# A minibinder against FliW: side chains at the interface

The surface covered by the binder is a largely hydrophobic patch of strands, loops and a little helix, with polar and charged residues around its rim. It belongs to flagellar assembly factor FliW from Natranaerobiales, and the sequence shown may be one domain of the protein.

Target: MKITSPHFGEIEVNEDKIITFPTGLIGFSDCKRYLLLEGEQGTPFWYLQSVEQEDLFFVMIDPTNFFEDYQIEPSSQDLAAIDLKESENAVILTLVTVPEQDIKSATVNLKGPVIINPDRRLGKQIVLHPSDYTTKHPLFNDQGTKARGAV

Starting binder: MSEYQKLVEELEKEAKKYINLPQEEAFEKVKNSEAFKKIAEFLEKRKIDPEIILRFILKILDIEKKRNQ

The 69-residue binder lays its helix 4 across target P44, F45, F66, V96, V98 and I103, while its helix 1 runs past target K104 and F140. All structures and binding effects described here are computed, and none is measured. Each trial is compared with the working design, the best one up to that point.

## The F140 loop and the hydrophobic centre

Trial 1. After Y4N, the binder is predicted to hold the target more loosely than the starting design does. Binder Y4, in helix 1, rests against target F140 and G144. Asparagine keeps F140 and forms hydrogen bonds with target N141 and D142, but these apparently do not make up for the aromatic ring. The change is dropped.

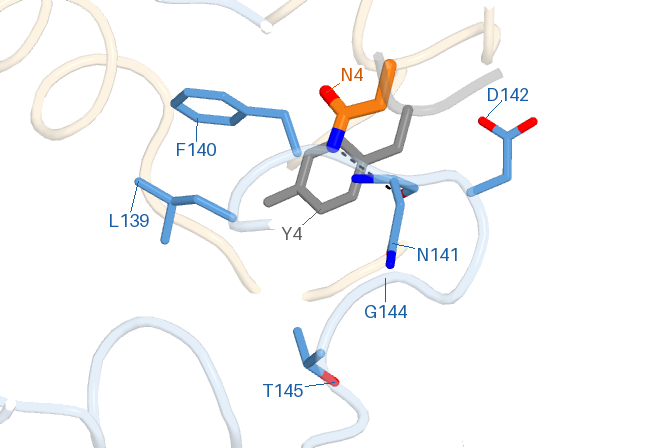
Y4N near target F140, N141, D142 and G144, with the old side chain in gray, the new one in orange and the target's residues in blue. Dashes in these pictures mark polar contacts in a single prediction; a bond that most other predictions lack is treated as absent in the text.

Trial 2. With I52L, the modelled association seems to hold. This helix 4 residue keeps target P44 and exchanges target F66 for N65. The two side chains have the same size and similar hydrophobicity, which may explain the tolerance. The working design retains isoleucine.

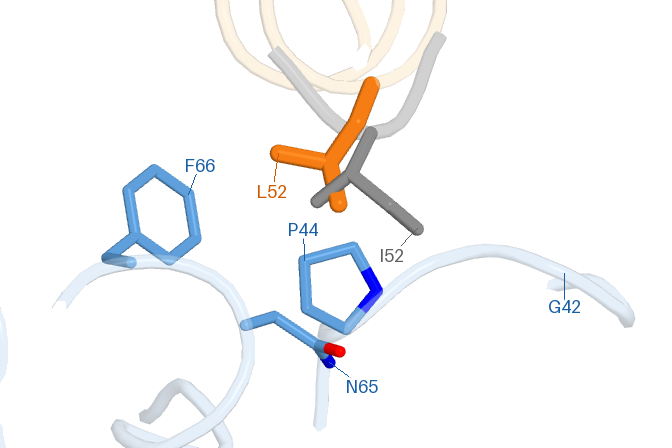
I52L beside target P44, N65 and F66.

Trial 3. F56L appears to compromise predicted binding. Binder F56 sits at the centre of the interface, among target P44, F45, I61, F66, V96, I103, L139 and F140. Leucine reaches only F66, so it is probably too small to fill this hydrophobic pocket. Phenylalanine stays.

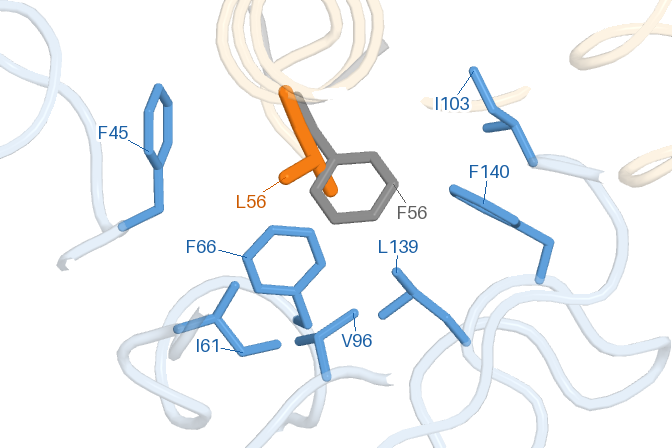
F56L among target F45, F66, V96, I103, L139 and F140.

Trial 4. After S2T/I48V/F56Y, the computed hold on the target is far looser. Binder T2 adds a contact with target N141, while V48, in the loop before helix 4, loses target F67. Tyrosine at 56 remains in the pocket but loses target P44, I61 and I103. Burying its hydroxyl among nonpolar groups could be costly, although this trial cannot separate the three changes. None is kept.

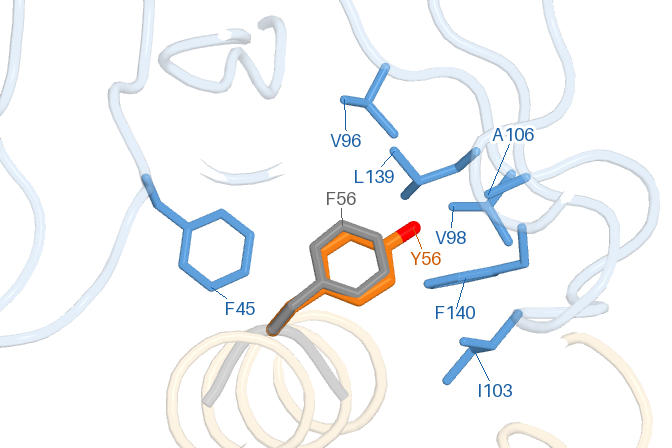
F56Y among target F45, V96, I103, L139 and F140.

## The V98 edge and the K104 flank

Trial 5. With E64F, the predicted association seems to improve. Binder E64, late in helix 4, touches only target Q101. Phenylalanine keeps that contact and also reaches target V98, plausibly extending the hydrophobic interface where a carboxylate has no charged partner. A hydrogen bond also appears between binder S2 and target D142. E64F enters the working design.

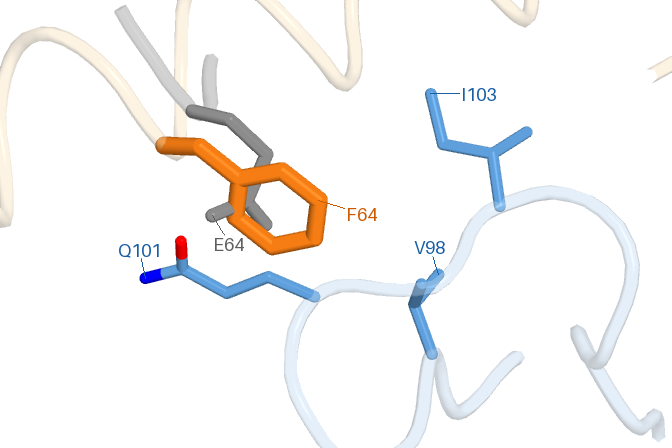
E64F beside target V98, Q101 and I103.

Trial 6. V8R appears to compromise modelled binding severely. Binder V8, in helix 1, nestles against target K104 and F140. Arginine hydrogen-bonds to the F140 backbone but loses K104, and the whole binder shifts, parting its Y4 from target F140 and N141. A long, positive side chain seems ill suited to this close-fitting spot beside a lysine. Valine stays.

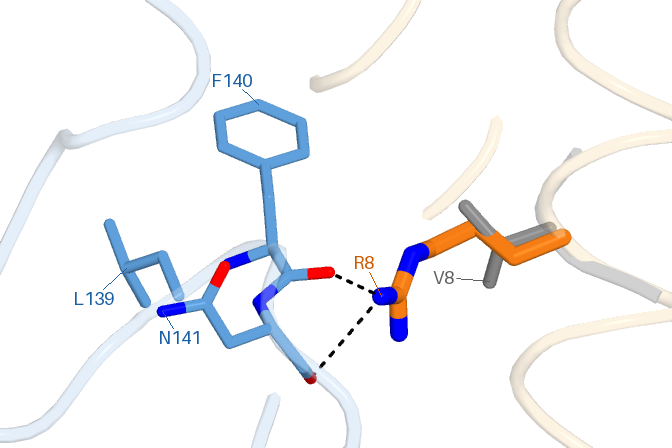
V8R near target L139, F140 and N141, with the old binder laid onto the new pose.

Trial 7. After M1S, the binder is expected to hold on about as tightly as the working design does. The terminal methionine leans on target K104, whereas serine finds no lasting partner. That contact evidently contributes little, as is common at a flexible chain end. The change is not adopted here.

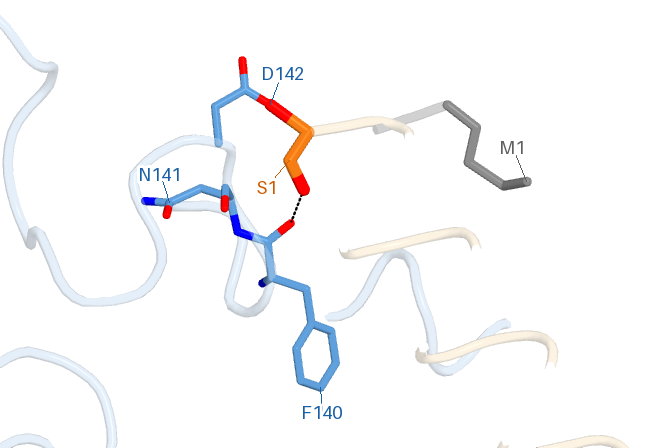
M1S and target F140, N141 and D142, with the old binder laid onto the new pose.

Trial 8. With I53V, the computed association seems unchanged. Binder I53, in helix 4, lies against target F66 and F140, and the shorter valine only grazes them. Binder Q5 also loses its contact with F140. The contacts do not explain why the thinner packing costs nothing evident. Isoleucine remains.

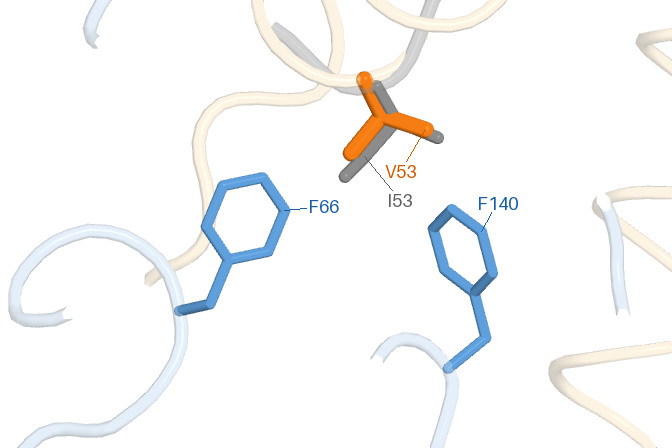
I53V beside target F66 and F140.

Trial 9. E9Q appears neutral for predicted binding. Binder E9 forms a salt bridge with target K104, and glutamine lies against the same lysine without the charge pairing. Water competes well for exposed ion pairs, which may make this one dispensable. The working design keeps glutamate.

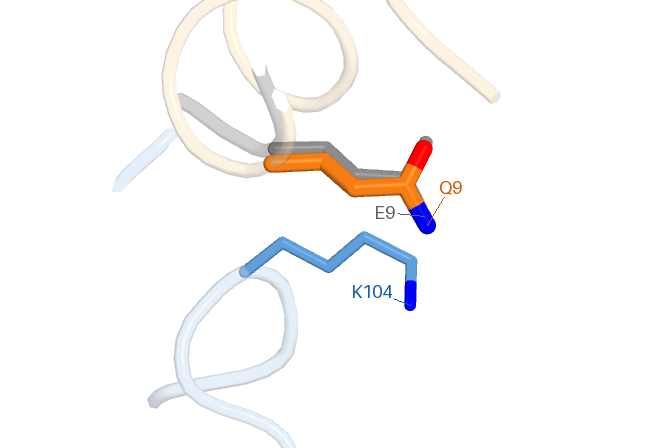
E9Q next to target K104.

## The strand face and the helix 1 contacts

Trial 10. After M1S/I57V/K59M, the binder is predicted to grip the target more tightly than the working design does. Binder S1 again has no stable contact, and V57 preserves the contact with target I103. In the working design, binder K59 touches target Y47, while methionine lies against both F45 and Y47, a suitable setting for a flexible, uncharged side chain. M1S alone is neutral in trial 7, which points toward the helix 4 changes without distinguishing between them. All three are carried forward.

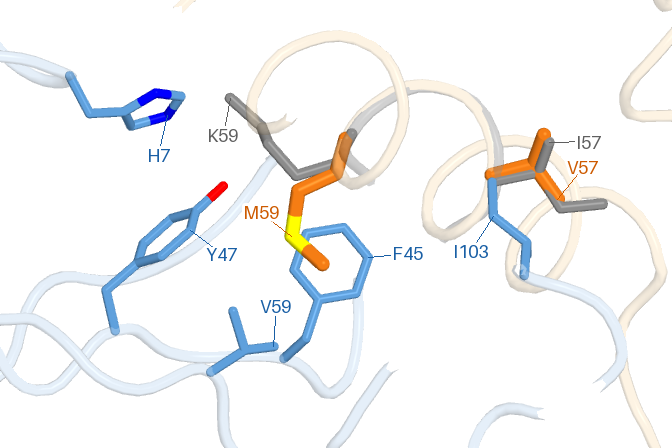
K59M and I57V near target F45, Y47 and I103.

Trial 11. With Y4N, now in the updated design, the modelled association seems to deteriorate. Both side chains touch target F140 and N141, and both residues make a backbone hydrogen bond to target D142. Asparagine adds a bond to the N141 backbone, yet the result matches trial 1, suggesting that the broad ring is worth more. Tyrosine stays.

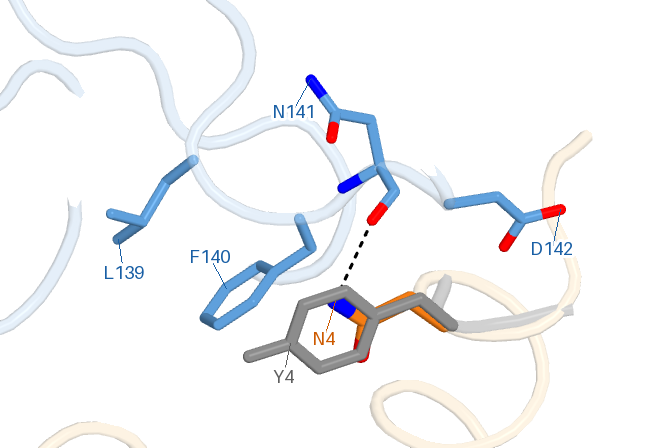
Y4N beside target F140, N141 and D142.

Trial 12. E12D appears to leave computed binding as it is. Binder E12 touches target I103 but sits near the like charge of target D102. The shorter aspartate avoids that proximity and scarcely reaches I103, so a small relief and a small loss may cancel. The change is set aside.

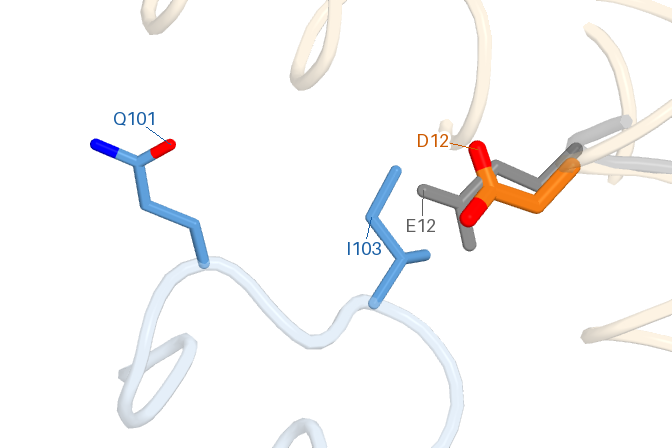
E12D near target Q101 and I103.

Trial 13. After Y4N/I52L/I60M, the predicted hold is about as tight as that of the working design. Binder N4 behaves as in trial 11, L52 trades target F66 for T43, and M60 keeps the contacts with target V98 and I103. Elsewhere, binder F64 gains target I103 and binder N68 hydrogen-bonds to target Q101. Since Y4N alone is unfavorable, something else may be offsetting it. The set is not retained.

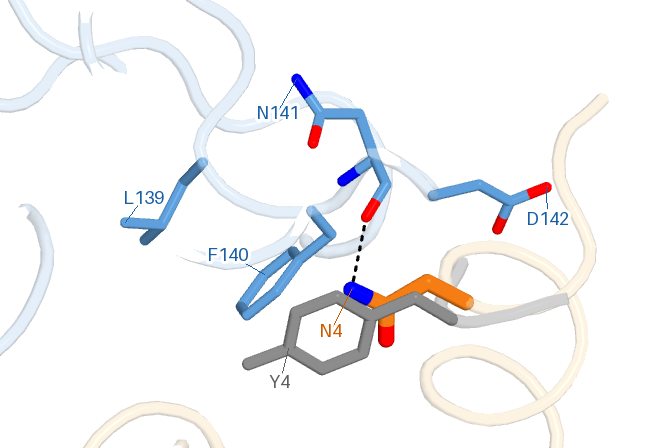
Y4N with target L139, F140, N141 and D142.

## The connecting loop and helix 4

Trial 14. With K47G, the expected association seems to hold. Binder K47, in the loop before helix 4, only brushes target E68, and glycine makes no persistent contact. Despite the opposite charges, the pair seems too loosely engaged to matter. Lysine remains.

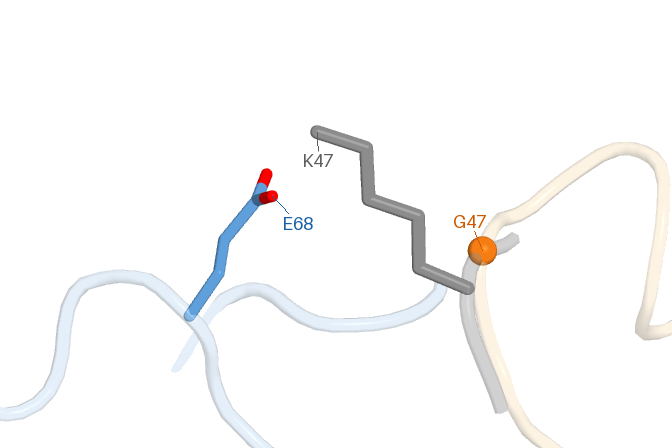
K47G near target E68.

Trial 15. I52L, on its own in the current design, appears neutral for modelled binding. Leucine keeps target P44 and F66 and adds F45, and binder S2 regains its hydrogen bond to target D142. As in trial 2, either aliphatic isomer seems adequate, and isoleucine is retained.

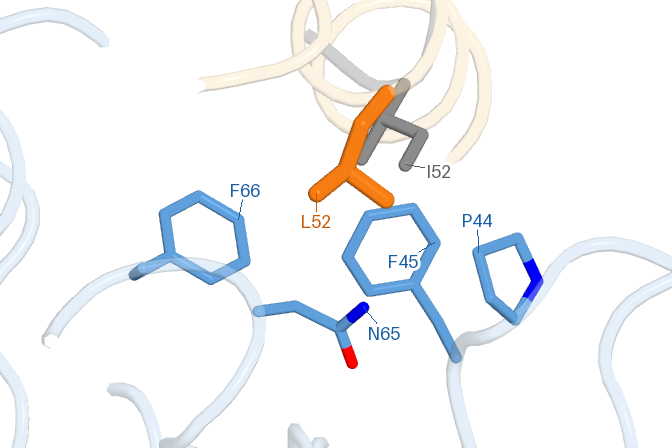
I52L beside target P44, F45 and F66.

Trial 16. After F42W/R46Y/I48T, the binder is computed to hold on about as tightly as before. Tryptophan at 42, in helix 3, makes fuller contact with target D142. Binder Y46 preserves the hydrogen bond to the D142 backbone and adds target Q143 and G144, while T48 nearly loses target T145. These peripheral effects may be individually small or may offset one another. None is adopted.

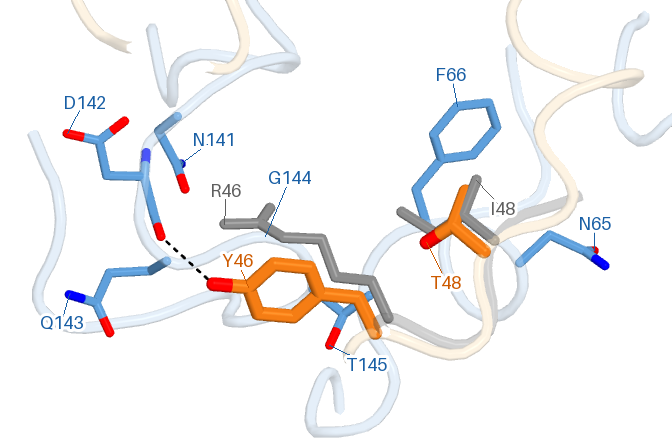
R46Y and I48T near target D142, Q143, G144 and T145.

Trial 17. With I60M, the predicted association seems to strengthen. Methionine touches target V98 and I103, as isoleucine does, but its neighbours gain: binder F64 reaches target I103, and binder N68 hydrogen-bonds to target Q101. The unbranched side chain may let this end of helix 4 settle closer. The same gains appear in trial 13, where I60M probably offsets Y4N. I60M joins the working design.

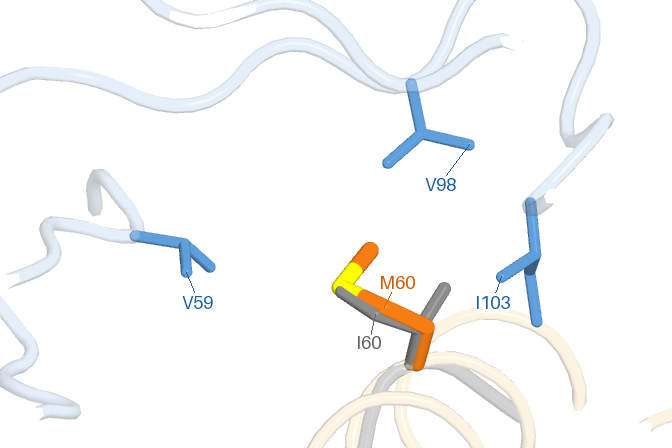
I60M beside target V59, V98 and I103.

Trial 18. R55Y appears to have no clear effect on computed binding. Arginine and tyrosine at this helix 4 position both lie against target E40 and T43. Arginine forms no salt bridge with E40 in the model, which may be why its charge is replaceable. Arginine stays.

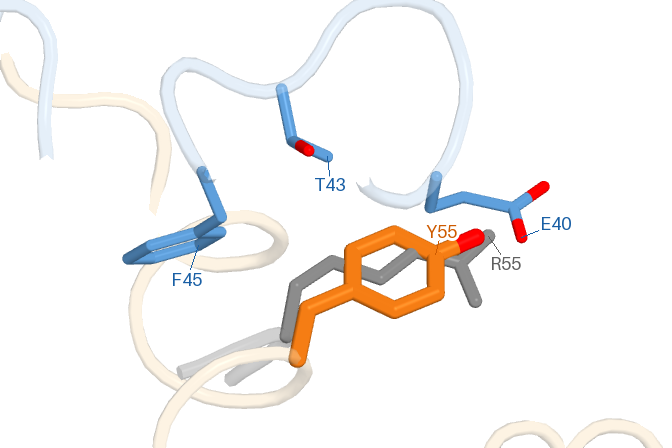
R55Y near target E40, T43 and F45.

Trial 19. After R46Y, the binder is predicted to hold the target about as tightly as the working design does. Binder R46 now only skims target D142, G144 and T145. Tyrosine hydrogen-bonds to the D142 backbone and rests on the other two, but contacts with this probably mobile stretch seem to add little. The change is not kept.

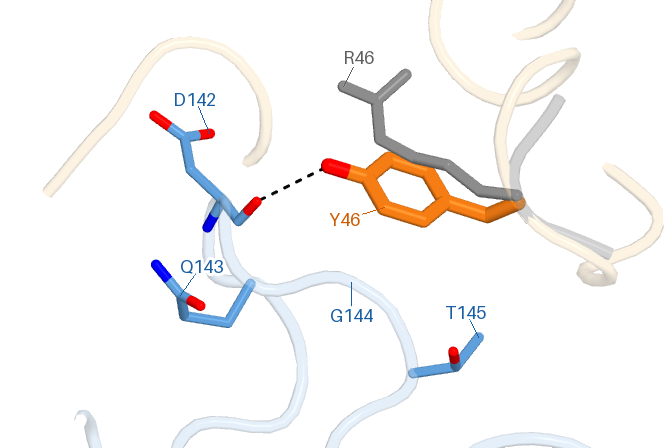
R46Y beside target D142, G144 and T145.

## The complete interface

The best design overall carries M1S/I57V/K59M/I60M/E64F. It is predicted to bind far better than the starting design, and its interface is modelled with confidence.

Final binder: SSEYQKLVEELEKEAKKYINLPQEEAFEKVKNSEAFKKIAEFLEKRKIDPEIILRFVLMMLDIFKKRNQ

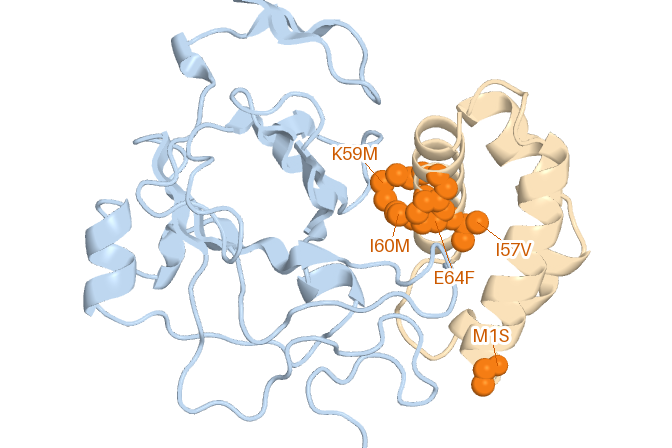
The whole final complex, with the target in pale blue, the binder in pale orange and the side chains that differ from the start as orange spheres.

## What FliW wants from a binder

The predictions favor a hydrophobic face on helix 4, centred on a phenylalanine at binder position 56 in the pocket lined by target F45, V96, I103, L139 and F140. Leucine is disfavored there, and tyrosine is suspect, though tried only in combination. Toward target V98 and I103, methionine at 60 and phenylalanine at 64 each improve predicted binding. Methionine at 59, against target F45 and Y47, and valine at 57 belong to a favorable set whose contributions remain unseparated.

On helix 1, the models prefer tyrosine at 4 and a compact, nonpolar valine at 8, both against target F140. Asparagine at 4 and arginine at 8 are best avoided, even though each offers a new hydrogen bond.

Binder positions 52 and 53 accept similar aliphatic residues, and positions 1, 9, 12, 46, 47 and 55 tolerate the substitutions tried. Overall, the predictions favor preserving the central packing and extending its nonpolar edge over adjusting charges and hydrogen bonds at the rim.